The starting design was a nanobody set against a largely helical surface of a DUF4268 domain-containing protein from a Thorarchaeota archaeon.

Target sequence: MLCYLRWIRDTFEELDIEVNSDNERSIDRRVHALCRVDYENCSEAWNKLRELRAKNEEMFKTDLAQVLSSYT

Starting nanobody: QVQLVESGGGLVQAGGSLRLSCAASGFTSSIGAMHWYRQAPGKEREWVAAIFLRSGSTHYADSVKGRFTISRDNAKNTVYLQMNSLKPEDTAVYYCNVKEFSSDDDFYEYWGQGTQVTVSS

All structures and binding outcomes here were computed, not measured. Residues are numbered sequentially along each chain, without an antibody scheme.

The binder's Ala33, His35, Phe52 and Lys99 gathered around target Gln66, while framework Trp47 lay against target Glu58, Met59 and Thr62. In CDR3, Phe101 and Phe107 covered target Ala33, and Lys99, Asp105 and Glu109 formed salt bridges with target Asp63, Arg30 and Arg36, respectively. Each mutant was made from the best design so far, called the parent.

## Mutant 1

The CDR1 replacements I31N and G32I were predicted to improve binding greatly. Binder Ile31 had lacked a steady partner, whereas Asn31, whose amide can both donate and accept, hydrogen-bonded to the side chain and backbone of target Gln66. Ile32 only grazed that glutamine, so Asn31 probably mattered more, although neither was tested alone. Binder His35 lost its bond to Gln66. This mutant became the parent.

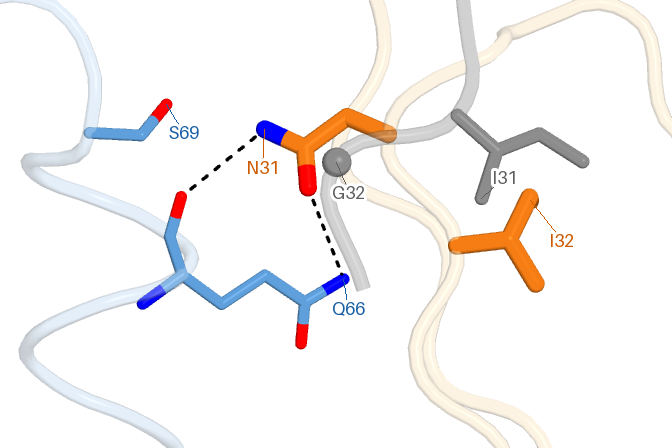
I31N and G32I beside target Gln66 and Ser69, with old side chains gray, new ones orange and target residues blue. Throughout, dashed lines are the polar contacts of just the one model drawn; the description keeps to bonds found in a majority of the models.

## Mutant 2

F101G with Y108I was predicted to impair binding severely. Binder Phe101 had rested on target Arg30 and Val67, while Tyr108 only brushed target Arg36. No reliable pose emerged, plausibly because glycine left no side chain to cover the Arg30 and Val67 patch.

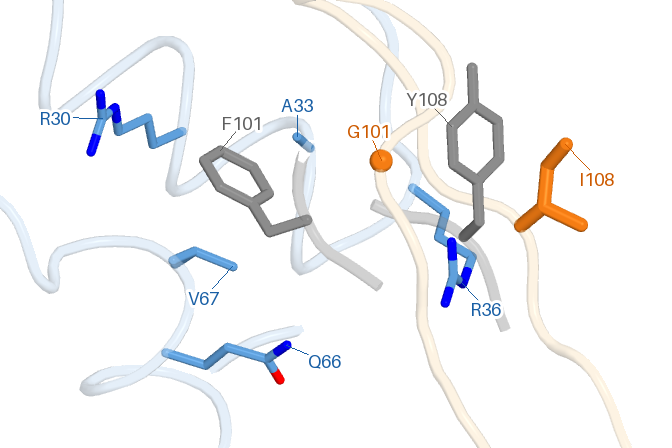
F101G and Y108I laid onto the parent's pose, near target Arg30, Arg36 and Val67.

## Mutant 3

Together, D105P and F107Y were predicted to improve binding. Binder Pro105 traded a salt bridge with target Arg30 for packing against Arg29, Arg30 and Ala33, suggesting that the arginines' aliphatic stems suited a compact nonpolar ring. Tyr107 kept most of the phenylalanine's contacts, including the backbone hydrogen bond to target Arg36. Although binder Lys99 and Glu109 also lost their salt bridges, both replacements were carried forward.

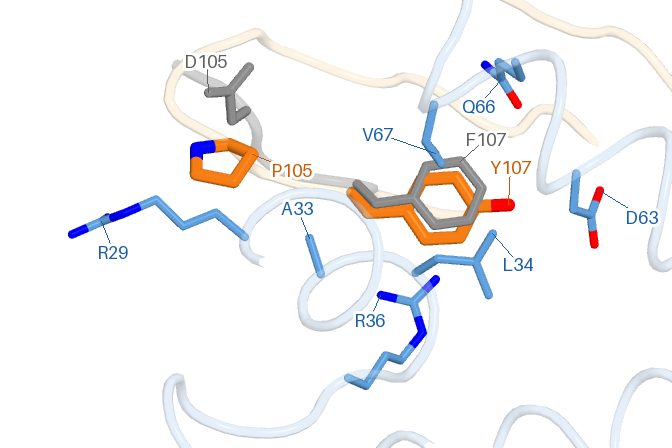
D105P and F107Y with target Arg29, Ala33, Leu34, Arg36 and Val67.

## Mutant 4

Y108K and E109G were predicted to impair binding sharply. Both original binder residues had merely skimmed target Arg36, so lost contacts did not explain why the mutant could not be placed with confidence. Adding a positive charge and removing a negative one near that arginine may have contributed.

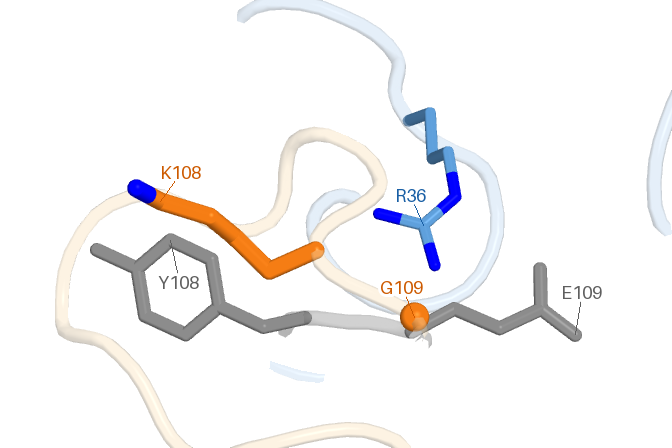
Y108K and E109G laid onto the parent's pose beside target Arg36.

## Mutant 5

Combining N31K with Y108E was predicted to impair binding greatly. Binder Lys31 lay against target Ser69, giving up the asparagine's hydrogen bonds to Gln66, perhaps because it was too long to make them. Glu108 found no steady partner, and neighbouring Tyr107 lost its backbone bond to target Arg36.

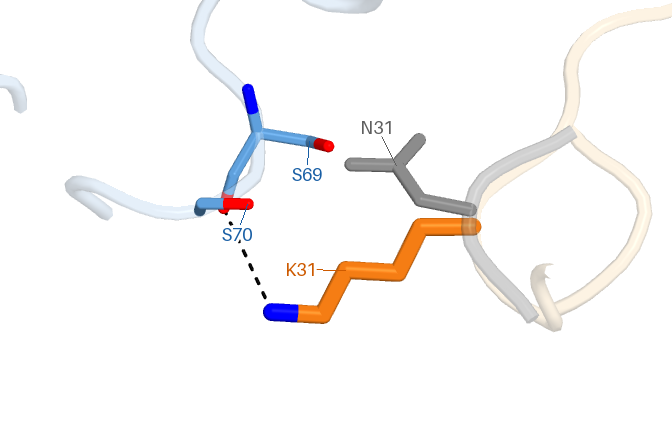
N31K near target Ser69 and Ser70, with the parent laid onto the new pose.

## Mutant 6

K99L and Y107F were predicted to impair binding severely. The binder adopted a different pose: Leu99 met target Ala33 instead of Asp63 and Gln66, and Phe107 moved toward target Arg29 and Arg30. Phenylalanine had served at 107 earlier, so the likelier cause was removing the lysine from its polar surroundings.

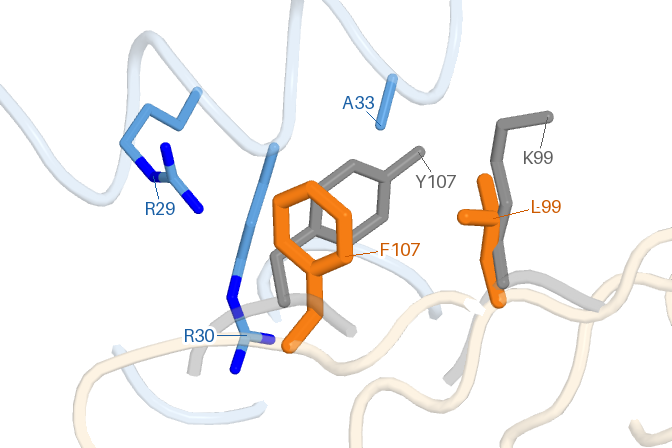
K99L and Y107F near target Arg29, Arg30 and Ala33, with the parent laid onto the new pose.

## Mutant 7

Two tyrosine replacements, F101Y and P105Y, were predicted to impair binding. Binder Tyr101 exchanged target Arg30 for Gln66, while Tyr105 hydrogen-bonded to Arg30 but lost the proline's packing on target Arg29 and Ala33. Binder Tyr107 also left target Ala33 and Leu34, suggesting that the larger rings disturbed the loop's fit.

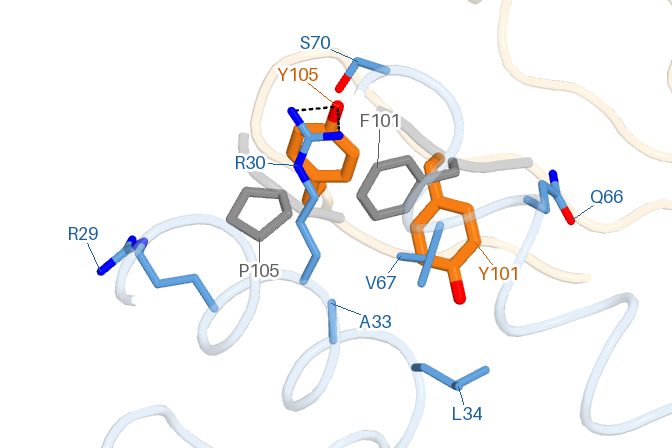
F101Y and P105Y among target Arg29, Arg30, Ala33, Gln66 and Val67.

## Mutant 8

Paired with S103Y, F101Y was predicted to impair binding. Binder Tyr101 still lay on target Arg30 and Val67, and position 103 lost only a glancing contact with Arg30. The contacts did not explain the result, though a hydroxyl may be costly to bury at 101.

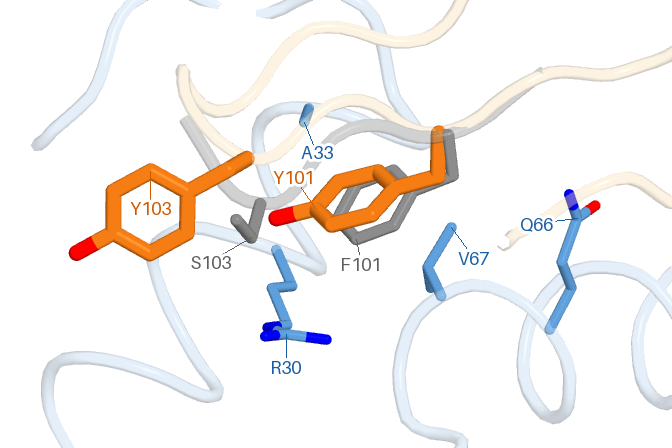
F101Y and S103Y near target Arg30, Ala33, Gln66 and Val67.

## Mutant 9

A33P with Y107V was predicted to impair binding greatly, leaving no dependable pose. Valine was probably too short to span target Ala33, Leu34, Arg36 and Val67 as Tyr107 had. Proline could also have distorted CDR1 where the binder's own Ala33 had met target Gln66.

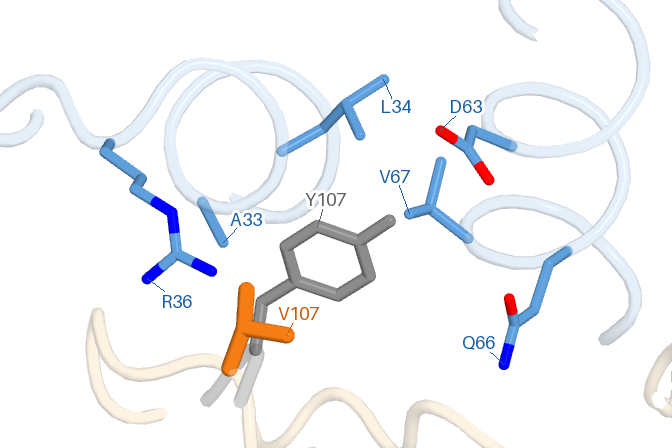
Y107V with target Ala33, Leu34, Arg36 and Val67.

## Mutant 10

The replacements H35D and F101L were predicted to impair binding sharply. Binder His35 had sat lightly against target Thr62 and Asp63; in an altered pose, Asp35 formed a salt bridge with target Arg36. Leu101 kept target Arg30 but lost Val67. Repulsion between the new aspartate and target Asp63 may have driven the move.

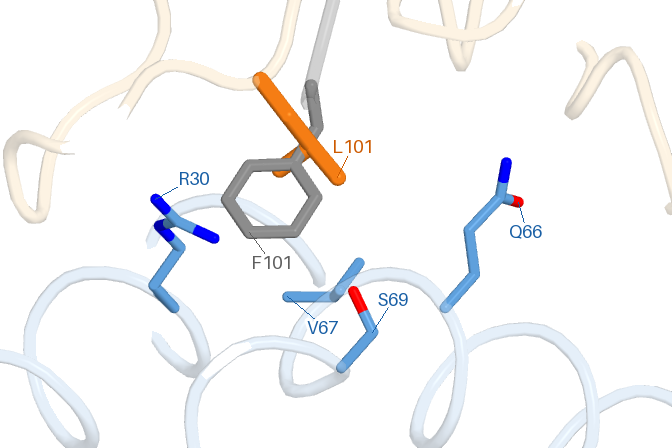
F101L near target Arg30, Gln66 and Val67, with the parent laid onto the new pose.

## Mutant 11

K99R and S102T were predicted to impair binding severely, and the mutant's placement was uncertain. Binder Ser102 had made no lasting contact, whereas Lys99 had engaged target Asp63 and Gln66. Arginine preserved the charge, but its broad guanidinium group may not have fitted the same space.

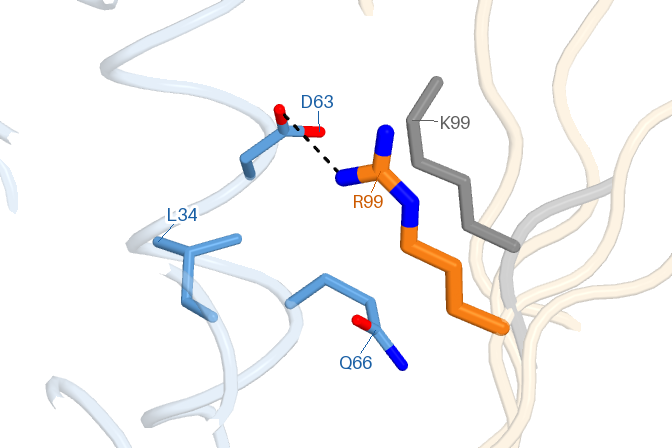
K99R beside target Leu34, Asp63 and Gln66.

## Mutant 12

F101Y combined with Y107E was predicted to impair binding greatly. No convincing complex formed in the model. Glutamate at binder position 107 would have put a charge against nonpolar target Ala33, Leu34 and Val67, probably adding to any cost of tyrosine at 101.

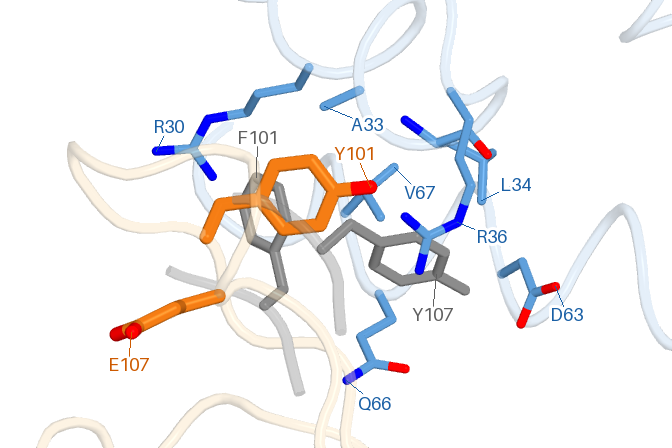
F101Y and Y107E with target Arg30, Ala33, Leu34 and Val67.

## Mutant 13

N31D and E100R were predicted to impair binding strongly, with no trustworthy pose. Unlike binder Asn31, aspartate has no side-chain donor to offer target Gln66. Glu100 had only brushed that glutamine, but reversing its charge may also have mattered.

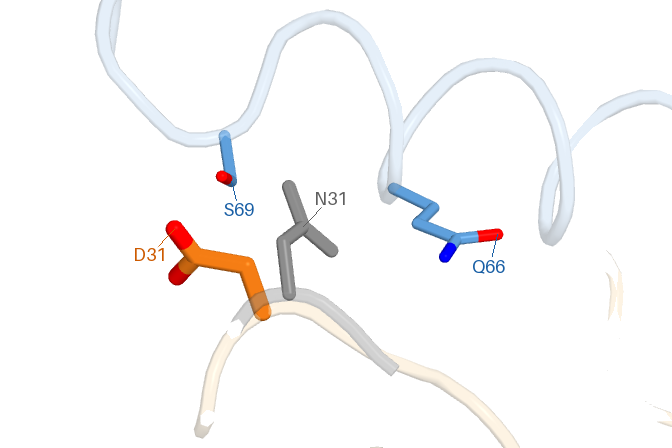
N31D laid onto the parent's pose beside target Gln66 and Ser69.

## Mutant 14

R54G with F101L was predicted to improve binding. Binder Leu101 kept the phenylalanine's packing on target Arg30 and Val67, and position 54 had no steady contact before or after. Elsewhere, binder Lys99 regained its salt bridge to target Asp63, Tyr107 hydrogen-bonded to target Gln66, and binder Asp62 gained a backbone bond with target Glu58. The smaller leucine may have let its neighbours settle, though its effect was not isolated. This mutant became the parent.

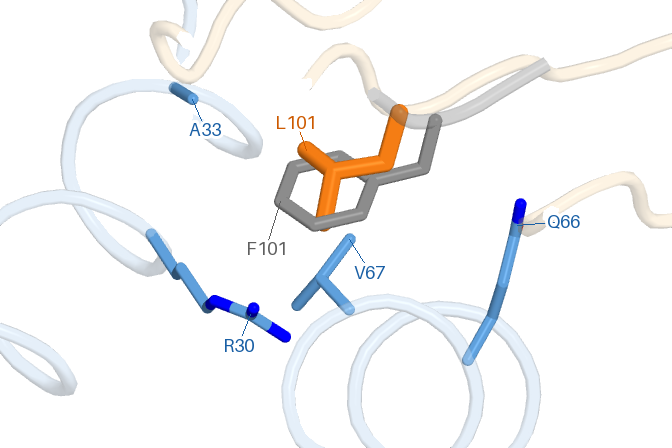
F101L among target Arg30, Ala33, Gln66 and Val67.

## Mutant 15

F52L and Y108G were predicted to leave binding essentially unchanged. Binder Leu52 held target Ala65 and Gln66 but not Thr62, and Gly108 still grazed target Arg36, so neither ring appeared essential. Both attractive and repulsive contacts with target Glu58 disappeared, perhaps offsetting each other. The parent was retained.

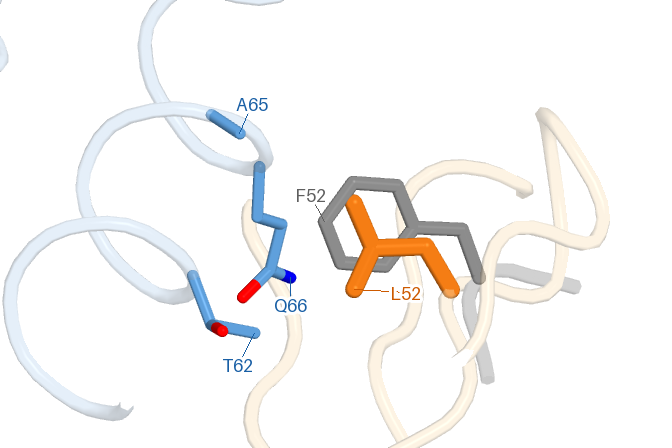
F52L against target Thr62, Ala65 and Gln66.

## Mutant 16

Two leucine replacements, D104L and P105L, were predicted to impair binding greatly. Binder position 104 lost its backbone hydrogen bond with target Arg29, and Leu105 reached target Arg29 and Arg30 but not Ala33. Aspartate and proline may have shaped a turn suited to this basic helix. A restored salt bridge from binder Glu109 to target Arg36 did not compensate.

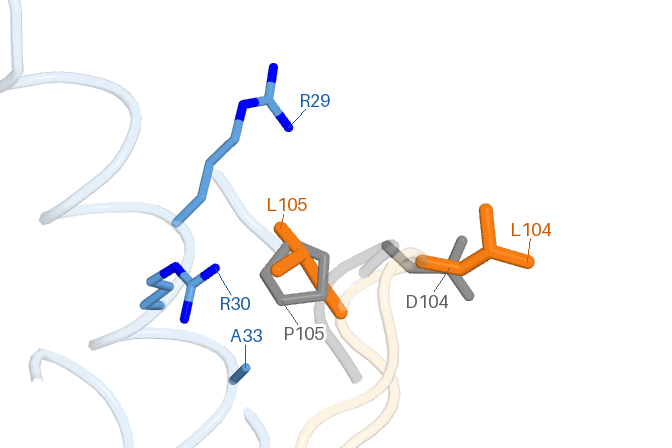
D104L and P105L beside target Arg29, Arg30 and Ala33.

## Mutant 17

S102T and D106T were predicted to improve binding. Neither threonine touched the target steadily, and binder Asp106 had only skimmed target Ala33, so the contacts offered no explanation. The branched side chains may have steadied CDR3. Both replacements were kept.

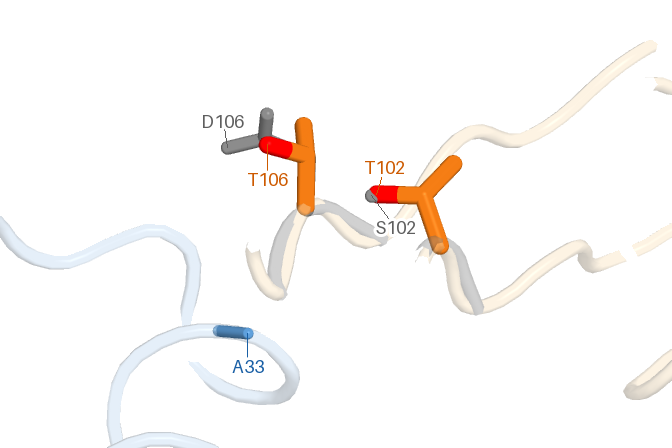
S102T and D106T near target Ala33.

## The final design

Mutant 17 was the best overall, carrying I31N, G32I, R54G, F101L, S102T, D105P, D106T and F107Y. Together these were predicted to improve binding greatly over the start, with a confidently modelled interface.

Final nanobody: QVQLVESGGGLVQAGGSLRLSCAASGFTSSNIAMHWYRQAPGKEREWVAAIFLGSGSTHYADSVKGRFTISRDNAKNTVYLQMNSLKPEDTAVYYCNVKELTSDPTYYEYWGQGTQVTVSS

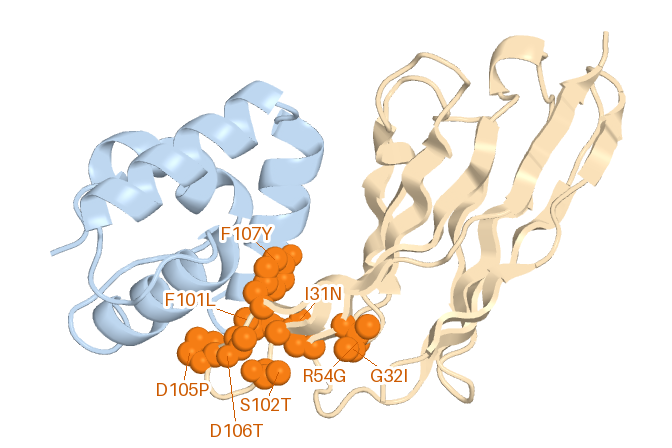
The final complex, with the target pale blue, the binder pale orange and side chains that differ from the start as orange spheres.

The predictions favored a binder that surrounded target Gln66 and covered the nonpolar patch nearby. Around Gln66, that meant a neutral amide at binder position 31, alanine at 33, a hydrophobic side chain at 52, and lysine at 99 to pair with target Asp63. Across target Arg29, Arg30, Ala33, Leu34 and Val67, they favored leucine at 101, aspartate and proline at 104 and 105, and an aromatic ring at 107. Framework Tyr37 and Trp47, never varied, covered target Met59.

Because replacements came in pairs, the cautions remain inferences. The predictions argued against charge at binder positions 31 and 107, an acid at 35, leucine or arginine at 99, glycine or tyrosine at 101, bulk at 105 and a short side chain at 107. Gaining a salt bridge did not rescue mutants that gave up the central packing or hydrogen bonds.